# Editing a nanobody against a GatB/YqeY domain-containing protein

Our target is a GatB/YqeY domain-containing protein from Hyphomicrobiales.

Target sequence: MSLIAQIKTDLLESRKARTDAVRTALLTTLSAEIATVGKTKENRDTTEEEASAVVRKFVKNAGQTLSDLEKAGRDTGAIQHELAILKAYLPAAPTIEELEAAIAEIVAGSDATGGKPGALRGLVMKNLKDRFGDRFDGAAAAPVVGRVLGA

Starting nanobody, numbered sequentially along its chain: QVQLVESGGGSVQAGGSLRLSCAASGNTSSIRVMGWFRQGPGKEREGVASIYTNADVTYYTDSVKGRFTISQDNAKNTIYLQMNSLKPEDTAMYFCAGAKSPGFSLLLESQFDYWGRGTQVTVSS

Co-folded model of the target and the binder:
Amino acid sequence: MSLIAQIKTDLLESRKARTDAVRTALLTTLSAEIATVGKTKENRDTTEEEASAVVRKFVKNAGQTLSDLEKAGRDTGAIQHELAILKAYLPAAPTIEELEAAIAEIVAGSDATGGKPGALRGLVMKNLKDRFGDRFDGAAAAPVVGRVLGA
Amino acid sequence: QVQLVESGGGSVQAGGSLRLSCAASGNTSSIRVMGWFRQGPGKEREGVASIYTNADVTYYTDSVKGRFTISQDNAKNTIYLQMNSLKPEDTAMYFCAGAKSPGFSLLLESQFDYWGRGTQVTVSS
């Protein structure tokens, strides 16, 4: 089932069940934003890739909200619930171990005789993006890349 | 750019009601969420209510649930805050806010990009 179709189905089920108002509100907002993307750009249906980008944006925003609540010493239960719902629509992010293994392979396969230090980091980030596709999160990967390459 | 202008503030006795309005002008198509924040004397500014304008999804802080209602008139780019059963603790400067990004837990100041100048609400005993 496509990402868009799954979100629509889940929204309908959540509305009928009425057991999780937070889930229903979140999925209503998410579905509306997804529909808006295609309509706003070219007055067309939103693509699956565009829908995935909206979900990733929501995950990023939820992560920032969680961080802000933690810094303020406030309850995080609701935002963690929302974040878990959103992440279920995305492929699991690579683990730190998976990232470290991939970085080591990329470095081993690269021309170690050339380039400036920053060029290697850029090469690694690009190859990680190519390798992991939709699982790739540049913000999560960047600290790991820096640590492995000798930041 | 975006301007947010609040109105409807004033003084009222405890138990009374007020209705705040916030009119948005300028590049209003960039706004996905509008909301109300308040700052009481000696307190940090806190979120009160917000609305995702594309689908009427609303959020309220616990202390106002059942007493305050946020609503919108999209044709006028305006949101409202109907405040009923007012208490002295509701006394504050009330600010309208707008956000370019949709999301959830839309009551955190850091989530909002545009701010009005505020309107004073005073609730006497």
């Amino acid at each position: 089932m496509s990402l868009i179709a799954q979100i629509k189905t889940d929204l309908l089920e959540s509305r009928k069940a009425r057991t999780d108002a937070v889930r229903t509100a979140l999925l209503t907002t998410l579905s509306a934003e997804i529909a808006t993307v295609g309509k706003t750009k070219e007055n067309r249906d939103t693509t699956e890739e565009e829908a995935s980008a909206v979900v990733r944006k929501f995950v990023k925003n939820a992560g920032q909200t969680l961080s802000d609540l933690e810094k303020a010493g406030r309850d995080t239960g609701a935002i963690q619930h929302e974040l878990a719902i959103l992440k279920a629509y995305l492929p699991a992010a690579p683990t730190i171990e998976e990232l470290e293994a991939a970085i080591a392979e990329i470095v081993a396969g690269s021309d170690a005789t050339g380039g400036k230090p920053g060029a290697l980091r850029g090469l690694v980030m690009k190859n990680l993006k190519d390798r992991f596709g939709d699982r790739f999160d540049g913000a999560a990967a960047a600290p790991v890349v820096g640590r492995v390459l000798g930041a | 750019q975006v301007q947010l202008v609040e109105s409807g503030g004033g003084s009222v006795q405890a138990g009374g009601s007020l209705r705040l309005s916030c009119a948005a002008s300028g590049n209003t198509s960039s706004i996905r969420v509008m909301g109300w924040f308040r700052q009481g004397p000696g307190k940090e500014r806190e979120g009160v209510a917000s609305i995702y304008t594309n689908a009427d999804v609303t959020y309220y802080t616990d202390s106002v649930k059942g007493r305050f209602t946020i609503s919108q008139d999209n044709a006028k780019n305006t949101i409202y805050l109907q405040m009923n059963s007012l208490k002295p603790e509701d006394t504050a400067m009330y600010f309208c806010a707008g956000a370019k990004s949709p999301g959830f837990s839309l009551l955190l100041e850091s989530q909002f990009d545009y701010w009005g100048r505020g309107t004073q609400v005073t609730v006497s005993s």

Nothing here is measured at the bench; every structure and every effect on binding is a computed prediction.

## CDR3 and its neighboring loops

Our first mutant changes the binder's aspartate 113 to threonine. Here's the takeaway: predicted binding improves. The edit removes a negative charge from CDR3, but neither side chain keeps steady contact with the target, so the contacts don't explain the gain. This becomes the current lead, and each mutant builds on whichever design leads at the time.

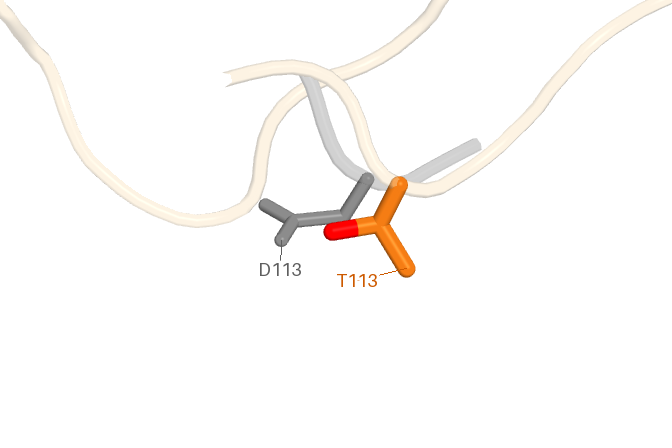
Aspartate 113 to threonine, with the old side chain gray and the new one orange; target residues, otherwise blue, are too distant to be drawn. Throughout, dashed lines are the polar contacts of just the one model drawn; the text goes by what most predictions agree on, which may be fewer bonds.

Next we combine arginine 32 to leucine, asparagine 54 to proline and leucine 108 to isoleucine. These edits severely compromise predicted affinity. In CDR1, Arg32 gives up its salt bridge with target Glu33, and the leucine rests against target Asn61 instead. Position 54 in CDR2 remains peripheral, while position 108 loses its hold on target Thr65 and Leu69. The nanobody docks differently, and we can't single out one cause.

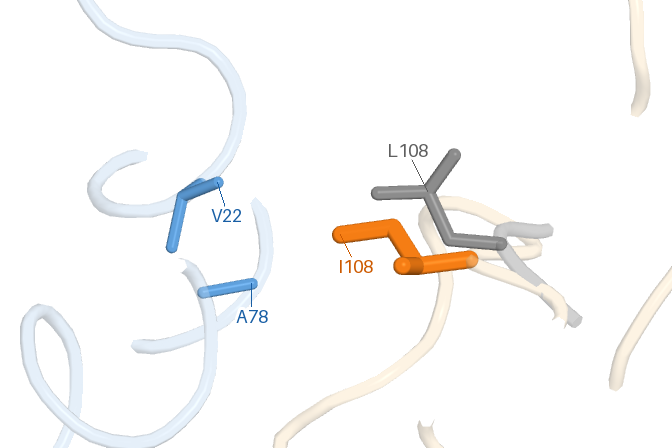
Leucine 108 to isoleucine, with the old binder laid onto the new pose, near target Val22 and Ala78.

Now take serine 110 to asparagine. Relative to the current lead, it seems to strongly disfavor the modelled complex. Both side chains hydrogen-bond to target Asp68, so the local contact offers little explanation. Farther away, though, the binder's Tyr52 loses its packing against target Ala32.

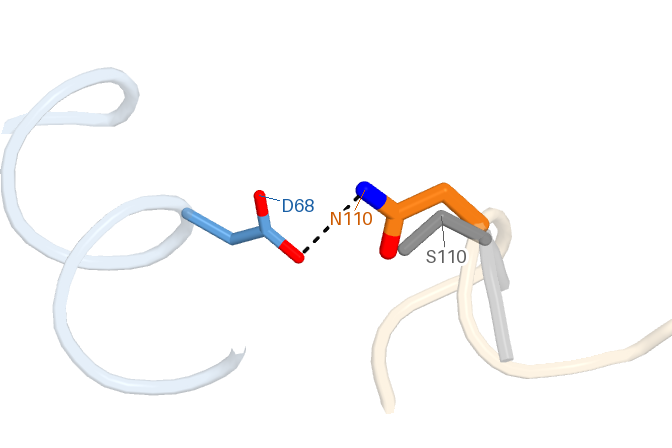
Serine 110 to asparagine, beside target Asp68.

## CDR2 and the tip of CDR3

Looking at tyrosine 52 to leucine, alanine 55 to asparagine and valine 57 to isoleucine together, the predicted verdict is very unfavorable. In the lead, these residues line one target helix. Tyr52 lies against its Thr29, Ala32 and Glu33 and hydrogen-bonds to that glutamate, Ala55 grazes its Thr28 and Ala32, and Val57 covers its Ala25 and Thr28. The mutant can't be placed reliably, so we have no new contacts to read.

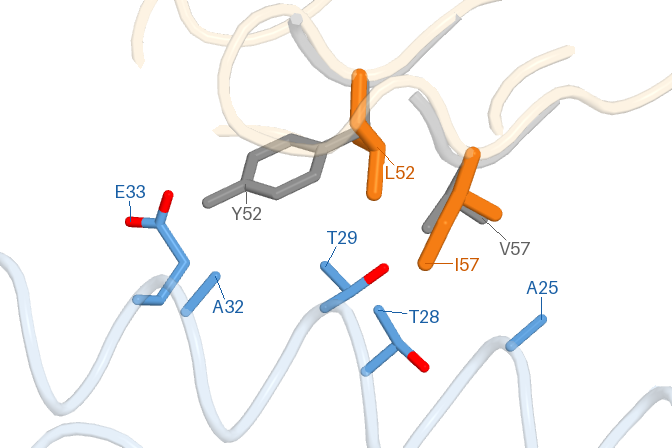
Tyrosine 52 to leucine and valine 57 to isoleucine, overlaid on the earlier pose, with target Ala25, Thr28, Thr29, Ala32 and Glu33.

Here's the takeaway for valine 57 to histidine alone: computed binding deteriorates sharply, with no dependable docking. The patch formed by target Ala25 and Thr28 probably suits a compact nonpolar group better than a larger, polar ring.

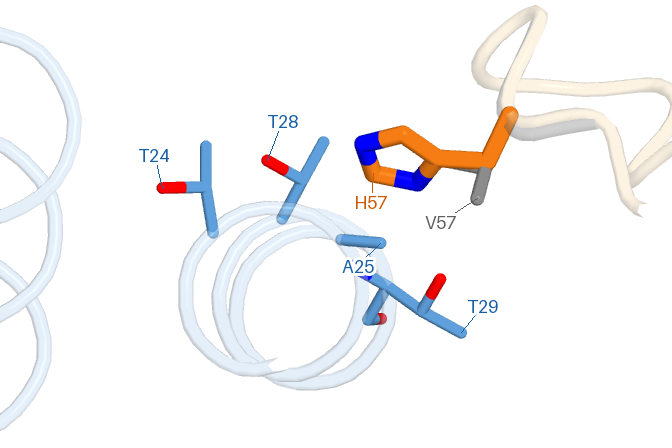
Valine 57 to histidine, overlaid on the earlier pose, with target Thr24, Ala25, Thr28 and Thr29.

Changing asparagine 54 to tyrosine, proline 102 to glycine and phenylalanine 104 to tyrosine greatly reduces expected affinity and leaves the pose uncertain. Consider what CDR3 does in the lead. Pro102 sits against target Thr29, Glu33 and Phe58, while Phe104 nestles among target Leu26, Phe58, Asn61, Ala62, Ile79, Glu82 and Leu86. Glycine may loosen the loop, and a hydroxyl may be costly to bury in that largely nonpolar pocket.

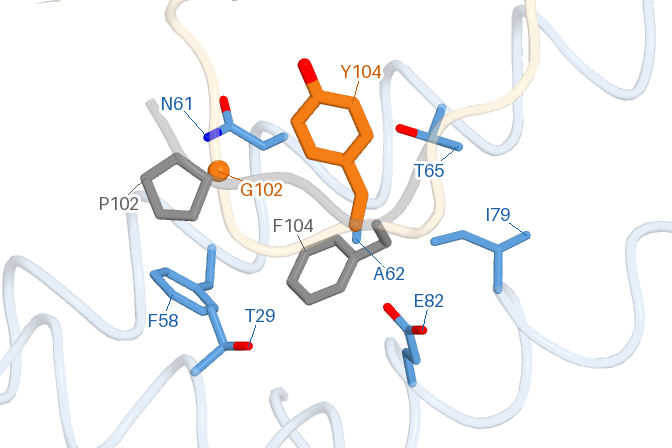
Phenylalanine 104 to tyrosine and proline 102 to glycine, with target residues including Thr29, Phe58, Ala62 and Ile79.

What about tyrosine 52 to histidine? Against the current lead, it is predicted to disfavor complex formation. Histidine keeps the packing against target Thr29 and Glu33, and even the hydrogen bond. But it no longer reaches target Ala32, and the binder's Phe104 loses contact with target Asn61. In this setting, the hydrogen bond alone apparently doesn't account for tyrosine's contribution.

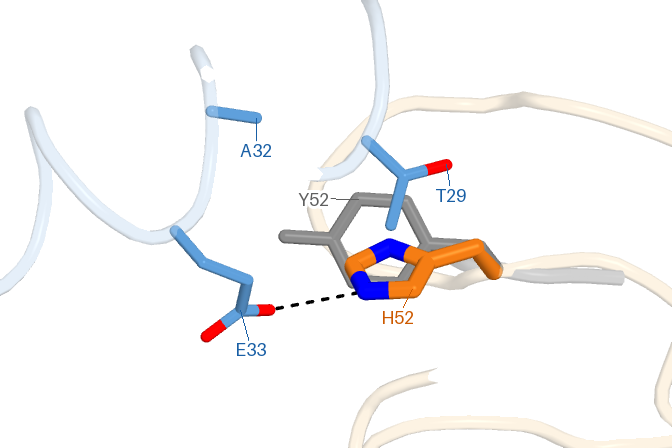
Tyrosine 52 to histidine, facing target Thr29, Ala32 and Glu33.

For tyrosine 59 to aspartate, proline 102 to leucine and phenylalanine 104 to glycine, the computed verdict is strongly unfavorable. No trustworthy pose emerges. The binder's Tyr59 only skims target Ala25 and Glu82, so we might sooner suspect the removal of the pocket-filling ring or the loop's rigid proline, though neither is isolated here.

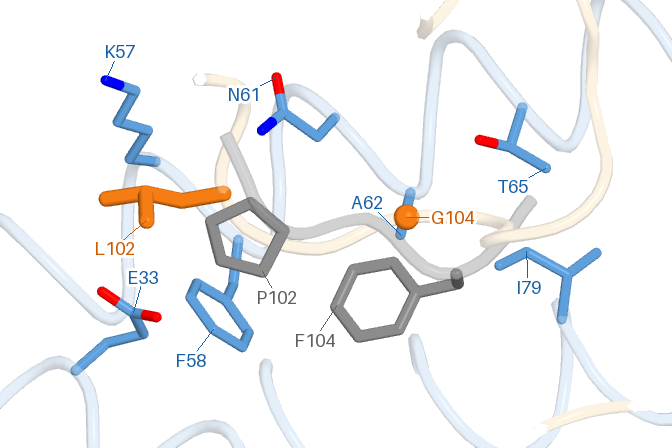
Phenylalanine 104 to glycine and proline 102 to leucine, with target residues including Glu33, Phe58, Ala62 and Ile79.

Now we change asparagine 54 to serine, valine 57 to glutamine and proline 102 to asparagine. The takeaway: predicted binding falls steeply. Ser54 stays marginal, and Gln57 keeps target Ala25 but loses target Thr28. Asn102 trades target Thr29 and Phe58 for Lys57, retaining Glu33 and making a backbone hydrogen bond to target Asn61. The binder's Tyr52 also slips off target Ala32. The new polar contacts seem a poor exchange for the lost packing.

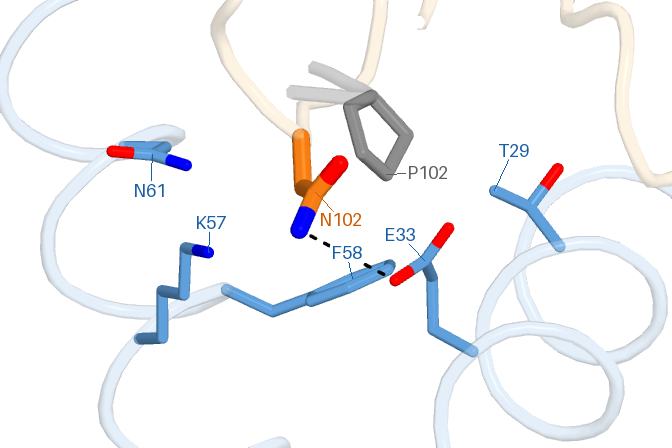
Proline 102 to asparagine, among target Thr29, Glu33, Lys57, Phe58 and Asn61.

## Around the target's Glu33 and Asp68

The mutant with arginine 32 to glutamate, tyrosine 52 to threonine and serine 110 to proline has far lower predicted affinity. The binder's Glu32 finds a salt bridge with target Lys57, but also sits near the like charge of target Glu33, probably repelling it. Thr52 hardly reaches the helix, and Pro110 swaps the hydrogen bond to target Asp68 for packing against target Leu69. The pose shifts: binder Ala55 meets target Ala32, and binder Tyr59 hydrogen-bonds to target Thr29 and the Ala25 backbone. Meanwhile, binder Val57 leaves its patch and Leu108 parts from target Leu69.

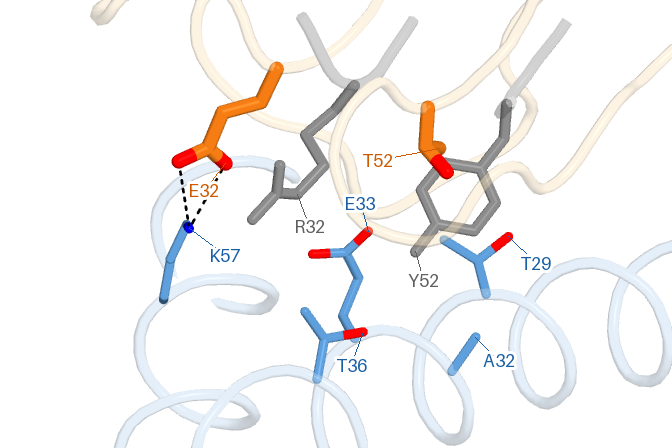
Tyrosine 52 to threonine and arginine 32 to glutamate, with target Thr29, Ala32, Glu33, Thr36 and Lys57.

Next come the binder's threonine 28 to isoleucine, asparagine 54 to isoleucine and serine 110 to asparagine. Relative to the current lead, they seem to favor the modelled complex, and all three are carried forward. Position 28 has no steady target contact before or after. Ile54 brushes target Ala32 as well as Glu33 and Thr36, and Asn110 keeps the hydrogen bond to target Asp68. Remember that Asn110 alone is a large setback. One or both isoleucines apparently compensate, though these light contacts don't tell us how.

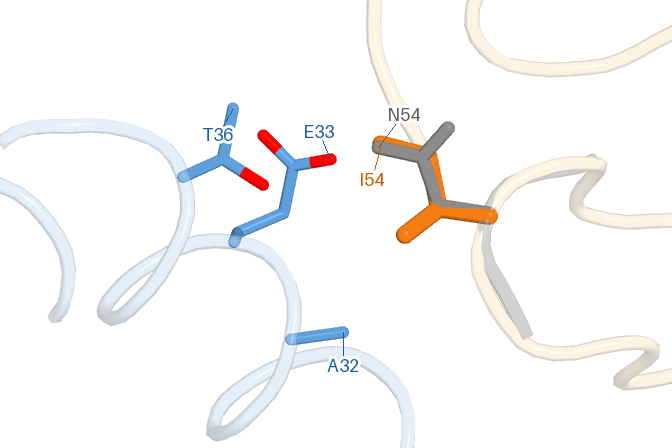
Asparagine 54 to isoleucine, near target Ala32, Glu33 and Thr36.

Looking at tyrosine 52 to serine in this new lead, the predicted verdict is heavily unfavorable, and the docking becomes uncertain. Serine keeps a hydroxyl but is much shorter. With the surrounding residues as they are, nothing seems to replace the ring against target Thr29, Ala32 and Glu33.

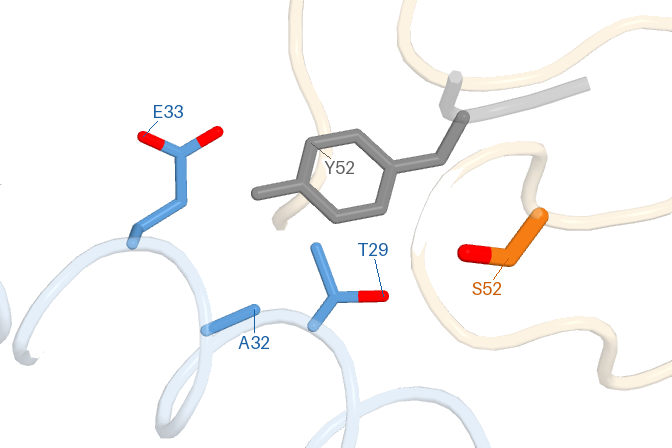
Tyrosine 52 to serine, opposite target Thr29, Ala32 and Glu33.

## The target's Leu69 and the pocket by Phe58

Here's the takeaway for leucine 108 to serine: expected binding deteriorates badly, with no reliable placement. In the lead, Leu108 leans on target Leu69. Two leucines can shield each other from water, and a small polar serine is unlikely to provide that cover.

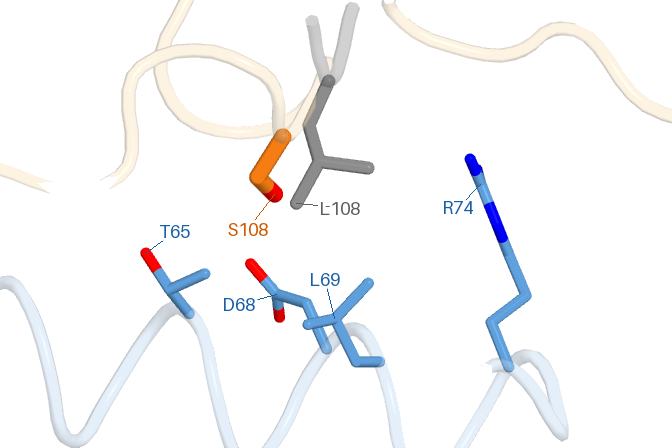
Leucine 108 to serine, with target Thr65, Asp68, Leu69 and Arg74.

The phenylalanine 104 to arginine mutation drastically compromises predicted affinity, and no convincing complex forms. You might expect arginine to pair with target Glu82. But the phenyl ring also lies against target Leu26, Phe58, Ile79 and Leu86, and burying a charge in that company is probably expensive.

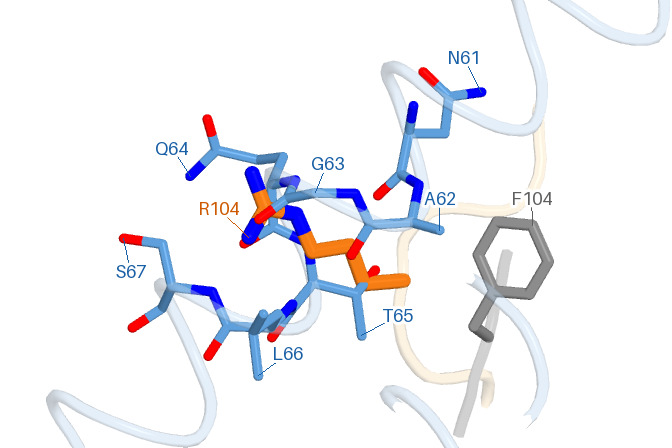
Phenylalanine 104 to arginine, overlaid on the earlier pose, along target Asn61 through Ser67.

Now combine threonine 53 to isoleucine, leucine 108 to serine and glutamate 109 to leucine. Compared with the current lead, complex formation is predicted to be much less favorable, and the pose is unresolved. Neither Thr53 nor Glu109 holds the target steadily in the lead. Losing Leu108's contact with target Leu69 could be enough to explain this, given how Ser108 fares alone.

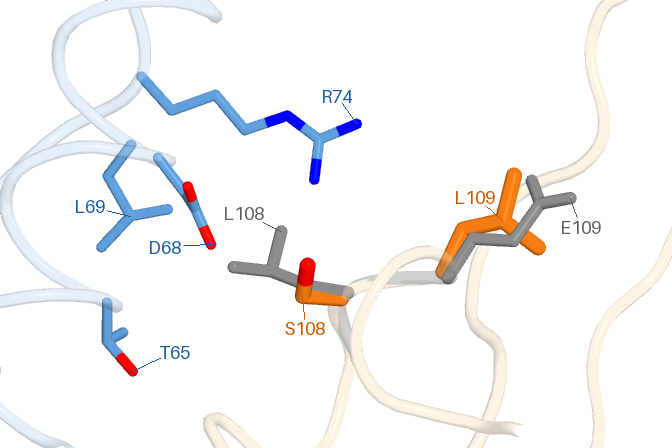
Leucine 108 to serine and glutamate 109 to leucine, overlaid on the earlier pose, with target Thr65, Asp68, Leu69 and Arg74.

## The helix facing CDR2

For tyrosine 52 to leucine by itself, the modelled binding verdict is very unfavorable, with no credible docking. Leucine remains hydrophobic, but it lacks both the flat ring and the hydroxyl that bonds to target Glu33. Nonpolar bulk alone doesn't appear to suit this spot.

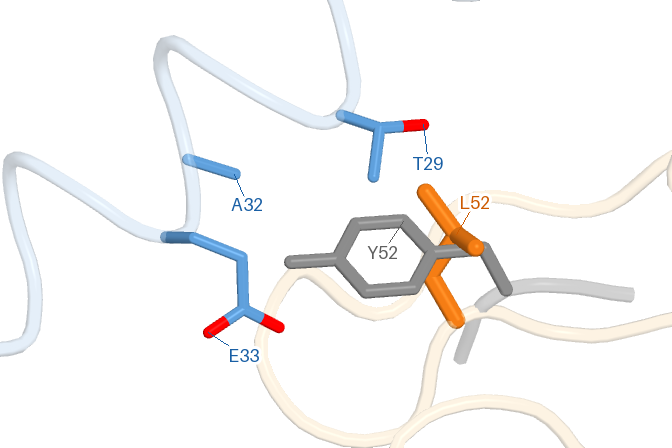
Tyrosine 52 to leucine, beside target Thr29, Ala32 and Glu33.

Take tyrosine 52 to glycine, isoleucine 54 to leucine and leucine 108 to glutamine. The takeaway is a large drop in predicted binding, again without a settled pose. The edit at 54 alters only a glancing contact. The others remove the ring from one target helix and offer a polar amide to Leu69 on another, plausibly weakening both sides of the interface.

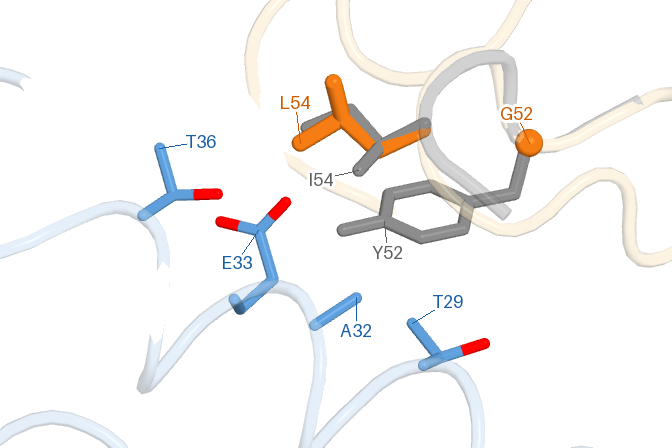
Tyrosine 52 to glycine and isoleucine 54 to leucine, overlaid on the earlier pose, with target Thr29, Ala32, Glu33 and Thr36.

Now we change the binder's valine 33 to glutamate, tyrosine 52 to serine and glutamate 109 to leucine. Together they boost predicted affinity, and this mutant takes the lead. Binder positions 33 and 109 make no steady target contact before or after, and Ser52 merely grazes target Thr29. But its neighbors gain: Ile54 now presses against target Ala32, and Ala55 against target Thr28 and Thr29. Perhaps the smaller residue lets CDR2 settle closer. Since Ser52 alone is a large loss, one or both partner edits presumably enable that arrangement.

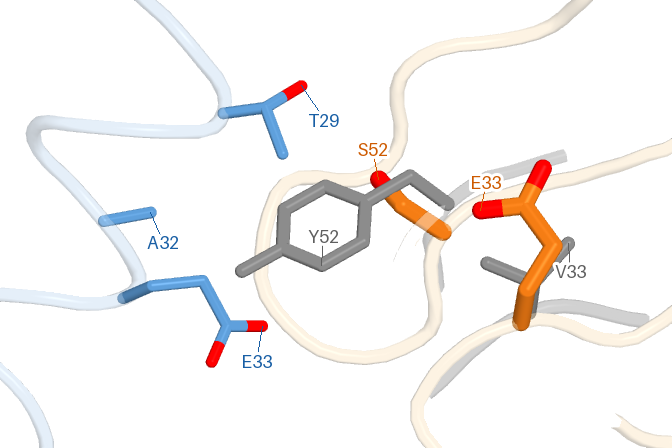
The binder's tyrosine 52 to serine and valine 33 to glutamate, with target Thr29, Ala32 and Glu33.

## The whole interface

That mutant is our best overall, with a confidently modelled interface and far better predicted binding than the start. It carries Ile28, Glu33, Ser52, Ile54, Leu109, Asn110 and Thr113.

Final sequence: QVQLVESGGGSVQAGGSLRLSCAASGNISSIREMGWFRQGPGKEREGVASISTIADVTYYTDSVKGRFTISQDNAKNTIYLQMNSLKPEDTAMYFCAGAKSPGFSLLLLNQFTYWGRGTQVTVSS

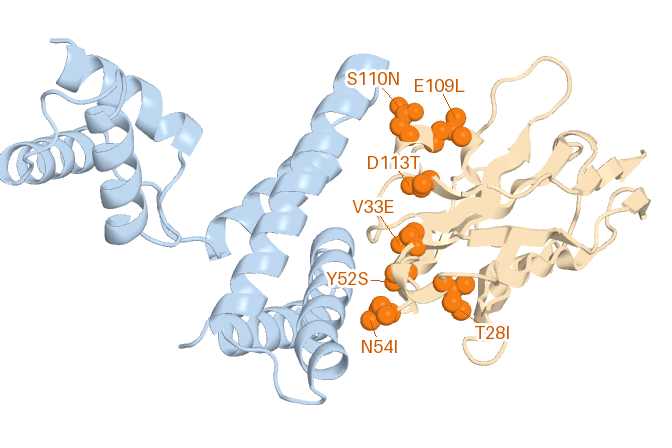
The final complex, with the target pale blue, the binder pale orange and side chains that differ from the start as orange spheres.

So what does this target want? In CDR3, the predictions favor phenylalanine at 104 in the pocket by target Phe58, proline at 102 beside it, and leucines at 106 and 108 against target Leu69. Around that packing, the best design has polar partners: binder Ser101 and Gln111 hydrogen-bond to target Asn61 and Thr65 respectively, and binder Arg32 supplies a positive charge for target Glu33.

In CDR2, they favor close nonpolar cover of the facing helix, with compact valine at 57. The rest comes either from Tyr52 or, in the final combination, from Ile54 and Ala55 beside a small Ser52.

They argue against a charge at 104, polar replacements at 57 or 108, and replacing Tyr52 on its own. Mutants that give up Arg32 or Pro102 also fare poorly, though always alongside other edits. And they favor judging edits in context, because Ser52 and Asn110 each hurt predicted binding alone, yet both belong to the best design.